Designing a nanobody against a ribonuclease P protein

A protein surface of helices and loops poses a mixed chemical problem. Its carboxylates and exposed backbone need polar partners when they lose water, while the proline rings beside them offer mostly hydrocarbon. A nanobody faced such a site on the ribonuclease P protein component from Alphaproteobacteria. Every structure and every effect on binding came from computational prediction, and none was measured.

The target sequence was: MTEQALKLARITKRPDYLAVAGTRRKWVTPSFILQAMPGEGDSPPRAGFTVSKKVGKAVIRSRARRRLKEACRAILPQYGQAGWTYVLVGRPSSVEYDFVKMQADMKWALAKLHAGADLNSGKPQKTPQKSYKNRGNA

The starting nanobody was: QVQLVESGGGMVQPGGSLRLSCAASGFTISDYYLSWVRRAPGKGPEWVSTINGEAGYTNYADSVKGRFTISRDNAKNTLYLQMNSLKPEDTALYYCAALRYSLGERHWGQGTQVTVSS

Predicted complex (target, then binder):
Amino acid sequence: MTEQALKLARITKRPDYLAVAGTRRKWVTPSFILQAMPGEGDSPPRAGFTVSKKVGKAVIRSRARRRLKEACRAILPQYGQAGWTYVLVGRPSSVEYDFVKMQADMKWALAKLHAGADLNSGKPQKTPQKSYKNRGNA
Amino acid sequence: QVQLVESGGGMVQPGGSLRLSCAASGFTISDYYLSWVRRAPGKGPEWVSTINGEAGYTNYADSVKGRFTISRDNAKNTLYLQMNSLKPEDTALYYCAALRYSLGERHWGQGTQVTVSS
């Protein structure tokens, strides 16, 4: 039973993408990189998508982006954190990677980032962005 | 018909504890992001805590971290807020809110009063 008529809340502005990247909280999967920015409140989780020209020509990038959007729409509503913002960064394999495995990897990456682990600094980061004694999650 | 009913408020001395409940009817809470929001006298609404639907991840405002715990009981369709080490600044009308994953659908309760004073 799929009541998957969920509208995925999106980010579209470059400053929002830069803010998420600036947290340096990310997790690498075989078919995408998941970046996360902790936040407060009860707004639905928001997502952005980026696929660089290194992935391929425009039609290839559009396919990668569409696949990431569809996987995200299936996973983020149930496994995302309210108030958080995410960016999915396409990789060349985003184009043809097994879609079911992509969804499973997304659940995995979300769980890792919510637990404070990241691959960027080699040490866990706490919510928001650090421990309960955050250095100004604002 | 969707309904949220808060209970468990009352008067308590500083340092005391209270447990708020929010009973839901007309929908299944596990499909919703559930929140506590409070409104102190003369102030606007302040977000307190949220628990996401299926995965159960929780988040808290800095002012309540370590003192408040949000939880839910899916079998009783009820959301809870355990409030420990209460301070006079926690005095407020506490509301529960439910946001369905689809946009634009948010439901509120009527609120329950918490008063922390000597």

Numbering ran sequentially along each chain, without an antibody scheme. Each mutant was made from the best design up to that point, the parent sequence, and compared with it.

The first mutant, S35K in CDR1, had far lower predicted affinity. The binder's Ser35 had rested against the target's Asp42. Lysine might seem a natural partner for that acid, but no reliable complex emerged, perhaps because the long side chain lacked room.

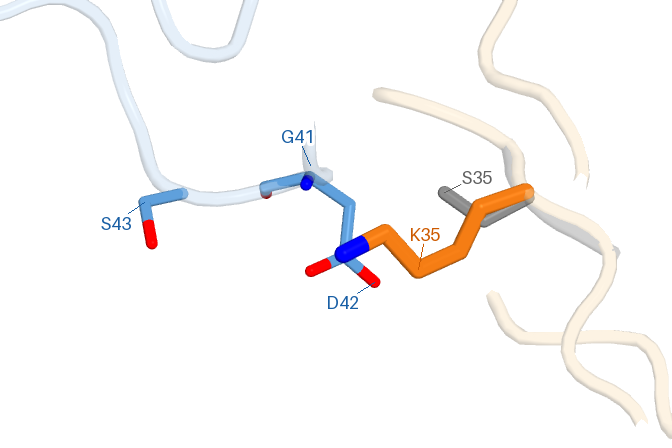
S35K is laid onto the parent pose near target Gly41, Asp42 and Ser43, with the old side chain gray, the new one orange and the target blue. Each close-up shows one of several predicted models, with close polar atoms joined by dashes; some don't hold up in repeat predictions, and the text doesn't count them.

With R106H, in CDR3, predicted binding was sharply reduced. The binder's Arg106 had formed a salt bridge with target Asp42, and the mutant could not be placed with confidence. Histidine, shorter and mostly neutral, probably could not maintain that pairing.

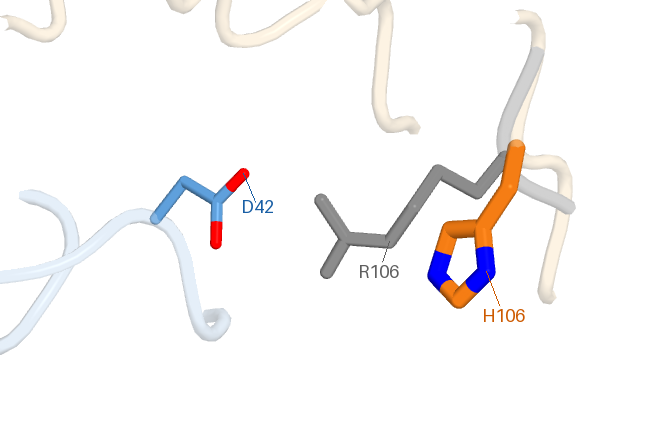
R106H is overlaid on the parent pose beside target Asp42.

Pairing Y57R in CDR2 with L103I in CDR3 left predicted binding essentially unchanged. Arg57 kept the tyrosine's contact with target His114 and added a hydrogen bond to it, while Ile103 lost the leucine's contact with target Pro44. The effects may have cancelled or both been small, and neither mutation was kept.

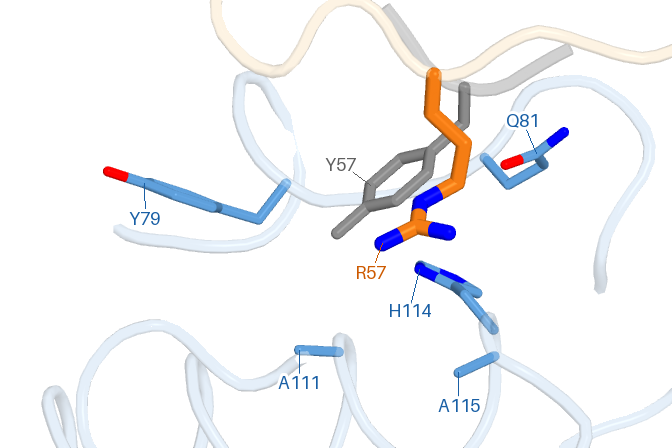
Y57R is shown with target Tyr79, Gln81 and His114.

The R106G mutant was predicted to bind far worse. Glycine removed the side chain that had paired with target Asp42, and the binding geometry became uncertain. Together with the histidine result, this suggested a need for arginine's charge and reach.

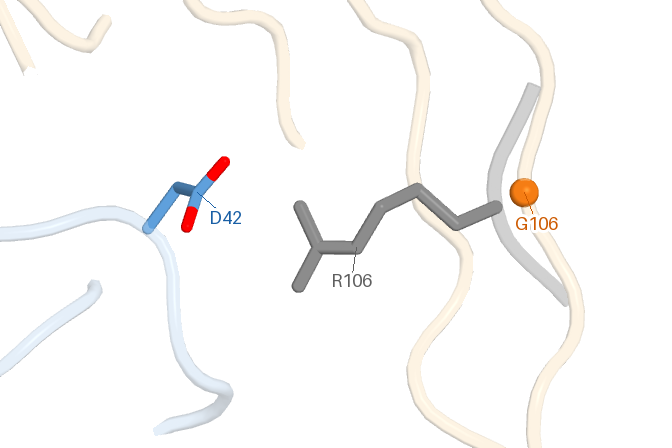
R106G is placed on the parent pose next to target Asp42.

Y57F and N59S, both in CDR2, gave about the same predicted affinity and were not retained. In a shifted pose, Phe57 lay against target Ala111, His114 and Ala115. Ser59 only grazed target Gln81, whereas Asn59 had hydrogen-bonded to the backbone of target Gly39. Broader packing may have offset the lost bond.

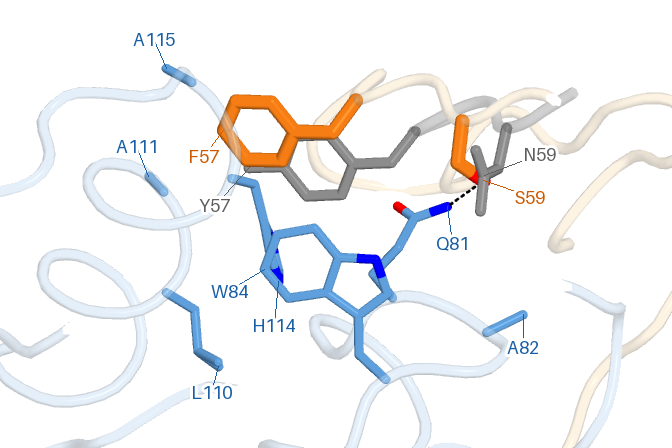
Y57F and N59S appear with target Gln81, Ala111, His114 and Ala115.

S35A lowered predicted affinity steeply. Only a hydroxyl was removed from the serine touching target Asp42, yet no dependable pose remained. In this parent, the carboxylate may have needed that small polar neighbour.

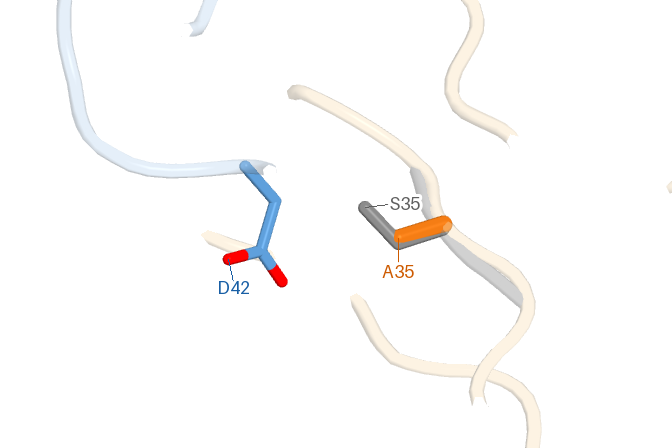
S35A is superimposed on the parent pose by target Asp42.

Predicted binding held steady with L103D, and the parent sequence stayed. Aspartate gave up the leucine's contact with target Pro44 and found no lasting partner, which implied that the contact was worth little.

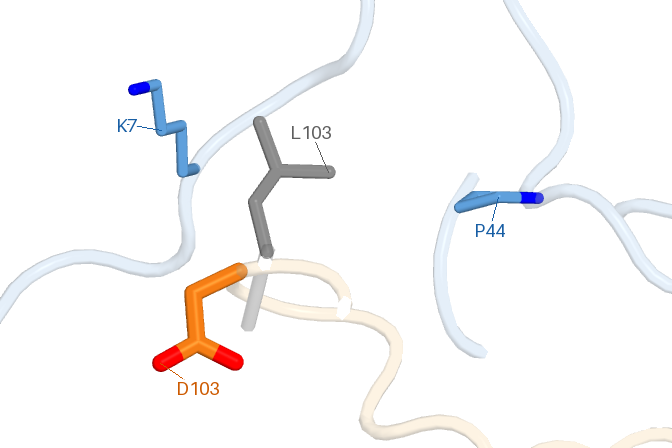
L103D is drawn with target Lys7 and Pro44.

The CDR2 mutant E54D was predicted to bind worse. The binder's Glu54 had leaned on target Gln78, and with aspartate the placement was uncertain. Since the charge was conserved, the shorter reach was the likelier cause.

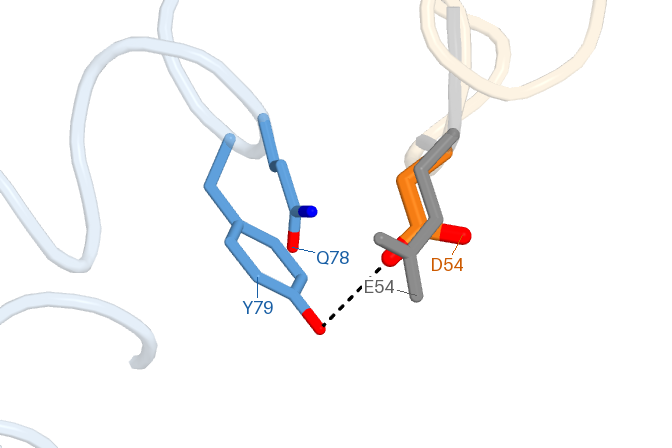
E54D is shown beside target Gln78 and Tyr79.

Y101R, in CDR3, reduced predicted binding. The tyrosine had lain against target Leu6, Pro77 and Gln78, whereas the mutant had no convincing pose. A flexible cation was probably a poor substitute for a ring on that partly nonpolar patch.

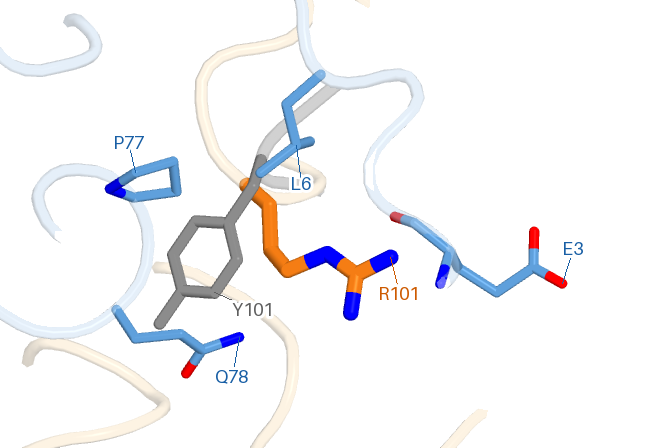
Y101R is laid onto the parent pose near target Leu6, Pro77 and Gln78.

Combining S30E in CDR1 with L103W made no real difference to predicted affinity, and neither was adopted. Glu30 lost the serine's faint touch on target Gln78, and Trp103 met target Lys7 in place of Pro44. Both binder positions looked peripheral.

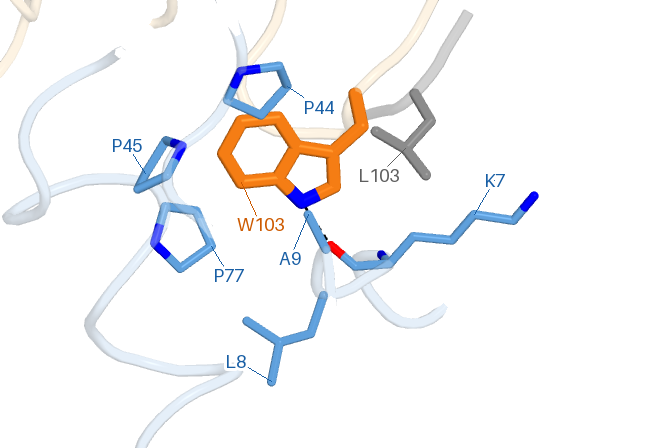
L103W appears with target Lys7, Pro44 and Pro45.

With Y101F, predicted affinity was higher, and this mutant became the parent sequence. The ring exchanged target Leu6, Pro77 and Gln78 for Ser43, Pro44, Pro45 and Ala82. The whole pose shifted, and the binder's Tyr33 left target Pro45 while gaining packing against Gln78, Gly80 and Gln81. Burying a hydroxyl without a partner is costly, so removing it may have let the ring settle on the proline-rich loop.

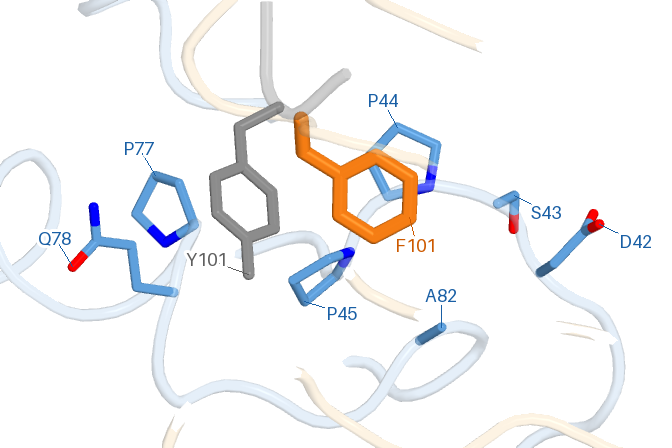
Y101F is shown among target Ser43, Pro44, Pro45, Pro77 and Ala82.

Y33L, in CDR1, greatly reduced predicted binding. The binder's Tyr33 had hydrogen-bonded to the backbone of target Pro77, Gln78 and Gly80, while nestling against those residues, Gln81 and Ala82. Leucine offered neither a hydroxyl nor a flat ring, which plausibly explained why no well-defined complex was found.

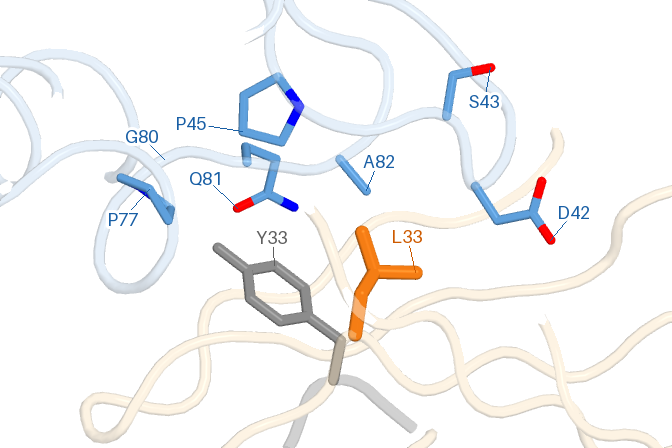
Y33L is drawn with target Pro77, Gly80, Gln81 and Ala82.

G53A, in CDR2, was predicted to bind better and joined Y101F in the parent sequence. Glycine had made no persistent contact, and alanine merely brushed target Gln78, so the contacts hardly explained the gain. The methyl group may have limited the loop's flexibility.

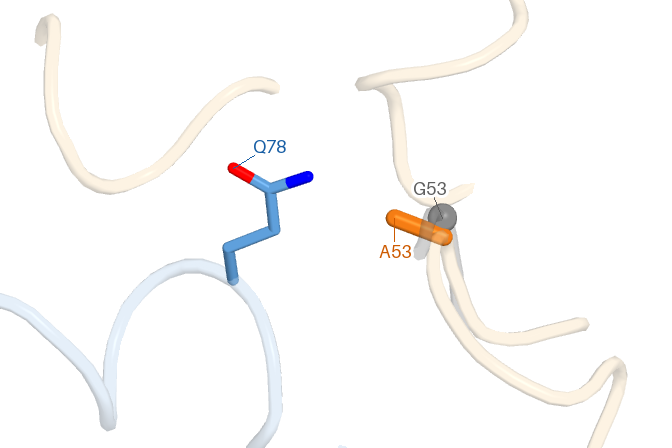
G53A is shown next to target Gln78.

E54I together with L99H, in CDR3, improved predicted binding, and both were carried forward. In the parent, Glu54 touched target Tyr79, while Ile54 covered both Gln78 and Tyr79. His99 preserved the leucine's contact with target Asp42 and added a hydrogen bond to it. Nearby, the binder's Ser102 gained a backbone-to-backbone hydrogen bond with target Lys7 and a contact with Pro77. Nonpolar packing on the helix and a donor for the carboxylate both made chemical sense, but neither mutation was tested alone.

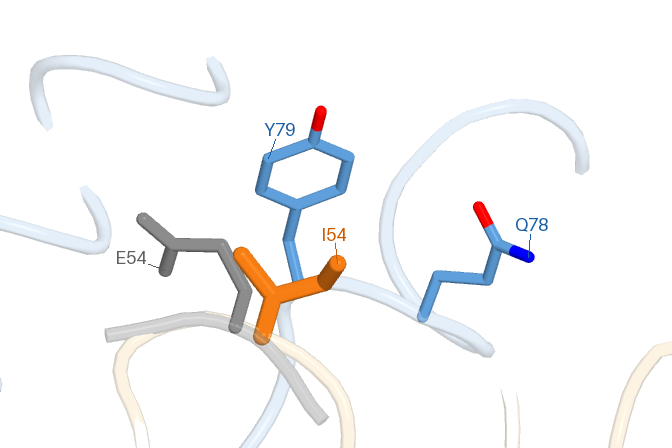
E54I appears beside target Gln78 and Tyr79.

Predicted affinity was far lower for Y33M. Methionine touched target Gln81 and Ala82 but lost the tyrosine's hydrogen bonds to the target backbone. The pose shifted, and the binder's Ile54 came away from target Gln78. Hydrophobic bulk alone was apparently insufficient.

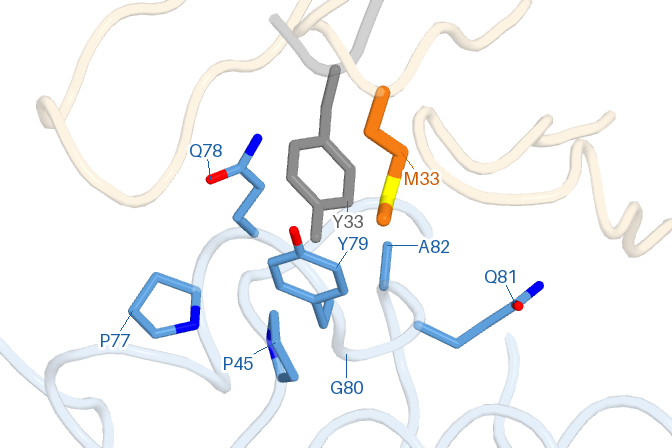
Y33M is shown with target Pro77, Gln78, Gly80, Gln81 and Ala82.

The S35N mutant was predicted to bind much worse. Asparagine sat against target Asp42 as serine had, so the contacts did not account for the loss. As with lysine, size was a possible cause.

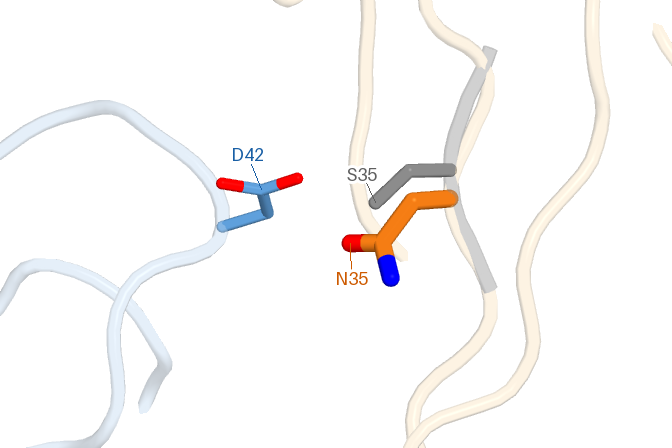
S35N is drawn beside target Asp42.

S35A, now made in the current parent sequence, left predicted binding about the same and was not kept. Alanine maintained the contact with target Asp42, although the same mutation had been very damaging in the starting design. The binder's His99 may have made the hydroxyl dispensable by bonding to that carboxylate, but the two parents also differed elsewhere.

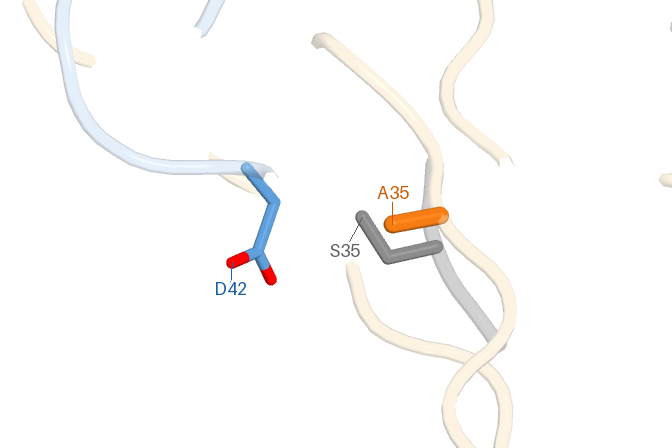
S35A is shown with target Asp42.

Y33Q with R100L, in CDR3, caused a large drop in predicted affinity. Gln33 hydrogen-bonded to the backbone of target Gly80 and Ala82 but lacked the ring's packing, and Leu100 lost the arginine's glancing contact with target Gln78. The pose moved, and the bond between binder Ser102 and target Lys7 disappeared. The other Tyr33 mutants pointed to Y33Q as the cause, though R100L could have contributed.

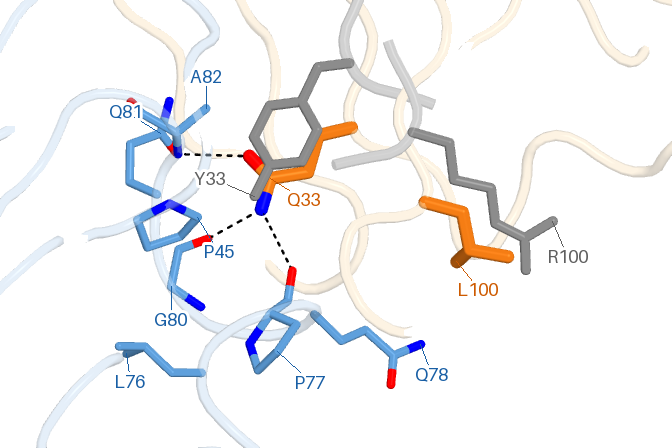
Y33Q and R100L appear with target Pro77, Gln78, Gly80 and Ala82.

The best design overall carried G53A, E54I, L99H and Y101F. It was predicted to bind far better than the starting nanobody, with a confidently modelled interface.

Its sequence was: QVQLVESGGGMVQPGGSLRLSCAASGFTISDYYLSWVRRAPGKGPEWVSTINAIAGYTNYADSVKGRFTISRDNAKNTLYLQMNSLKPEDTALYYCAAHRFSLGERHWGQGTQVTVSS

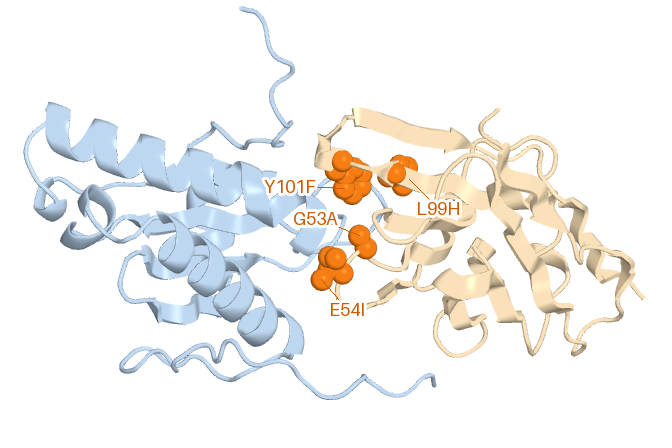
The final complex shows the target in pale blue, the binder in pale orange and the side chains changed from the start as orange spheres.

The predictions favored a binder built around two parts of this target. The stretch from Pro77 to Ala82 called for tyrosine at binder position 33, able both to pack and to hydrogen-bond to the backbone. Target Asp42 was best served by a long cation at binder position 106 and a small residue at 35, where serine was safer than alanine. Phenylalanine was preferred at 101, against the target's prolines, and alanine at 53. Isoleucine at 54, on target Gln78 and Tyr79, and histidine at 99, bonded to Asp42, were favored as a pair.

The binder's framework also met the acidic loop in the final model, with Trp47 along target Glu40 to Asp42 and Lys65 in a salt bridge with Glu40, though neither was varied. Binder positions 30, 57, 59 and 103 tolerated the mutations tried, mostly in pairs, without gain. The predictions argued against replacing Tyr33 or Arg106, enlarging residue 35, shortening residue 54 to aspartate, or putting arginine at 101.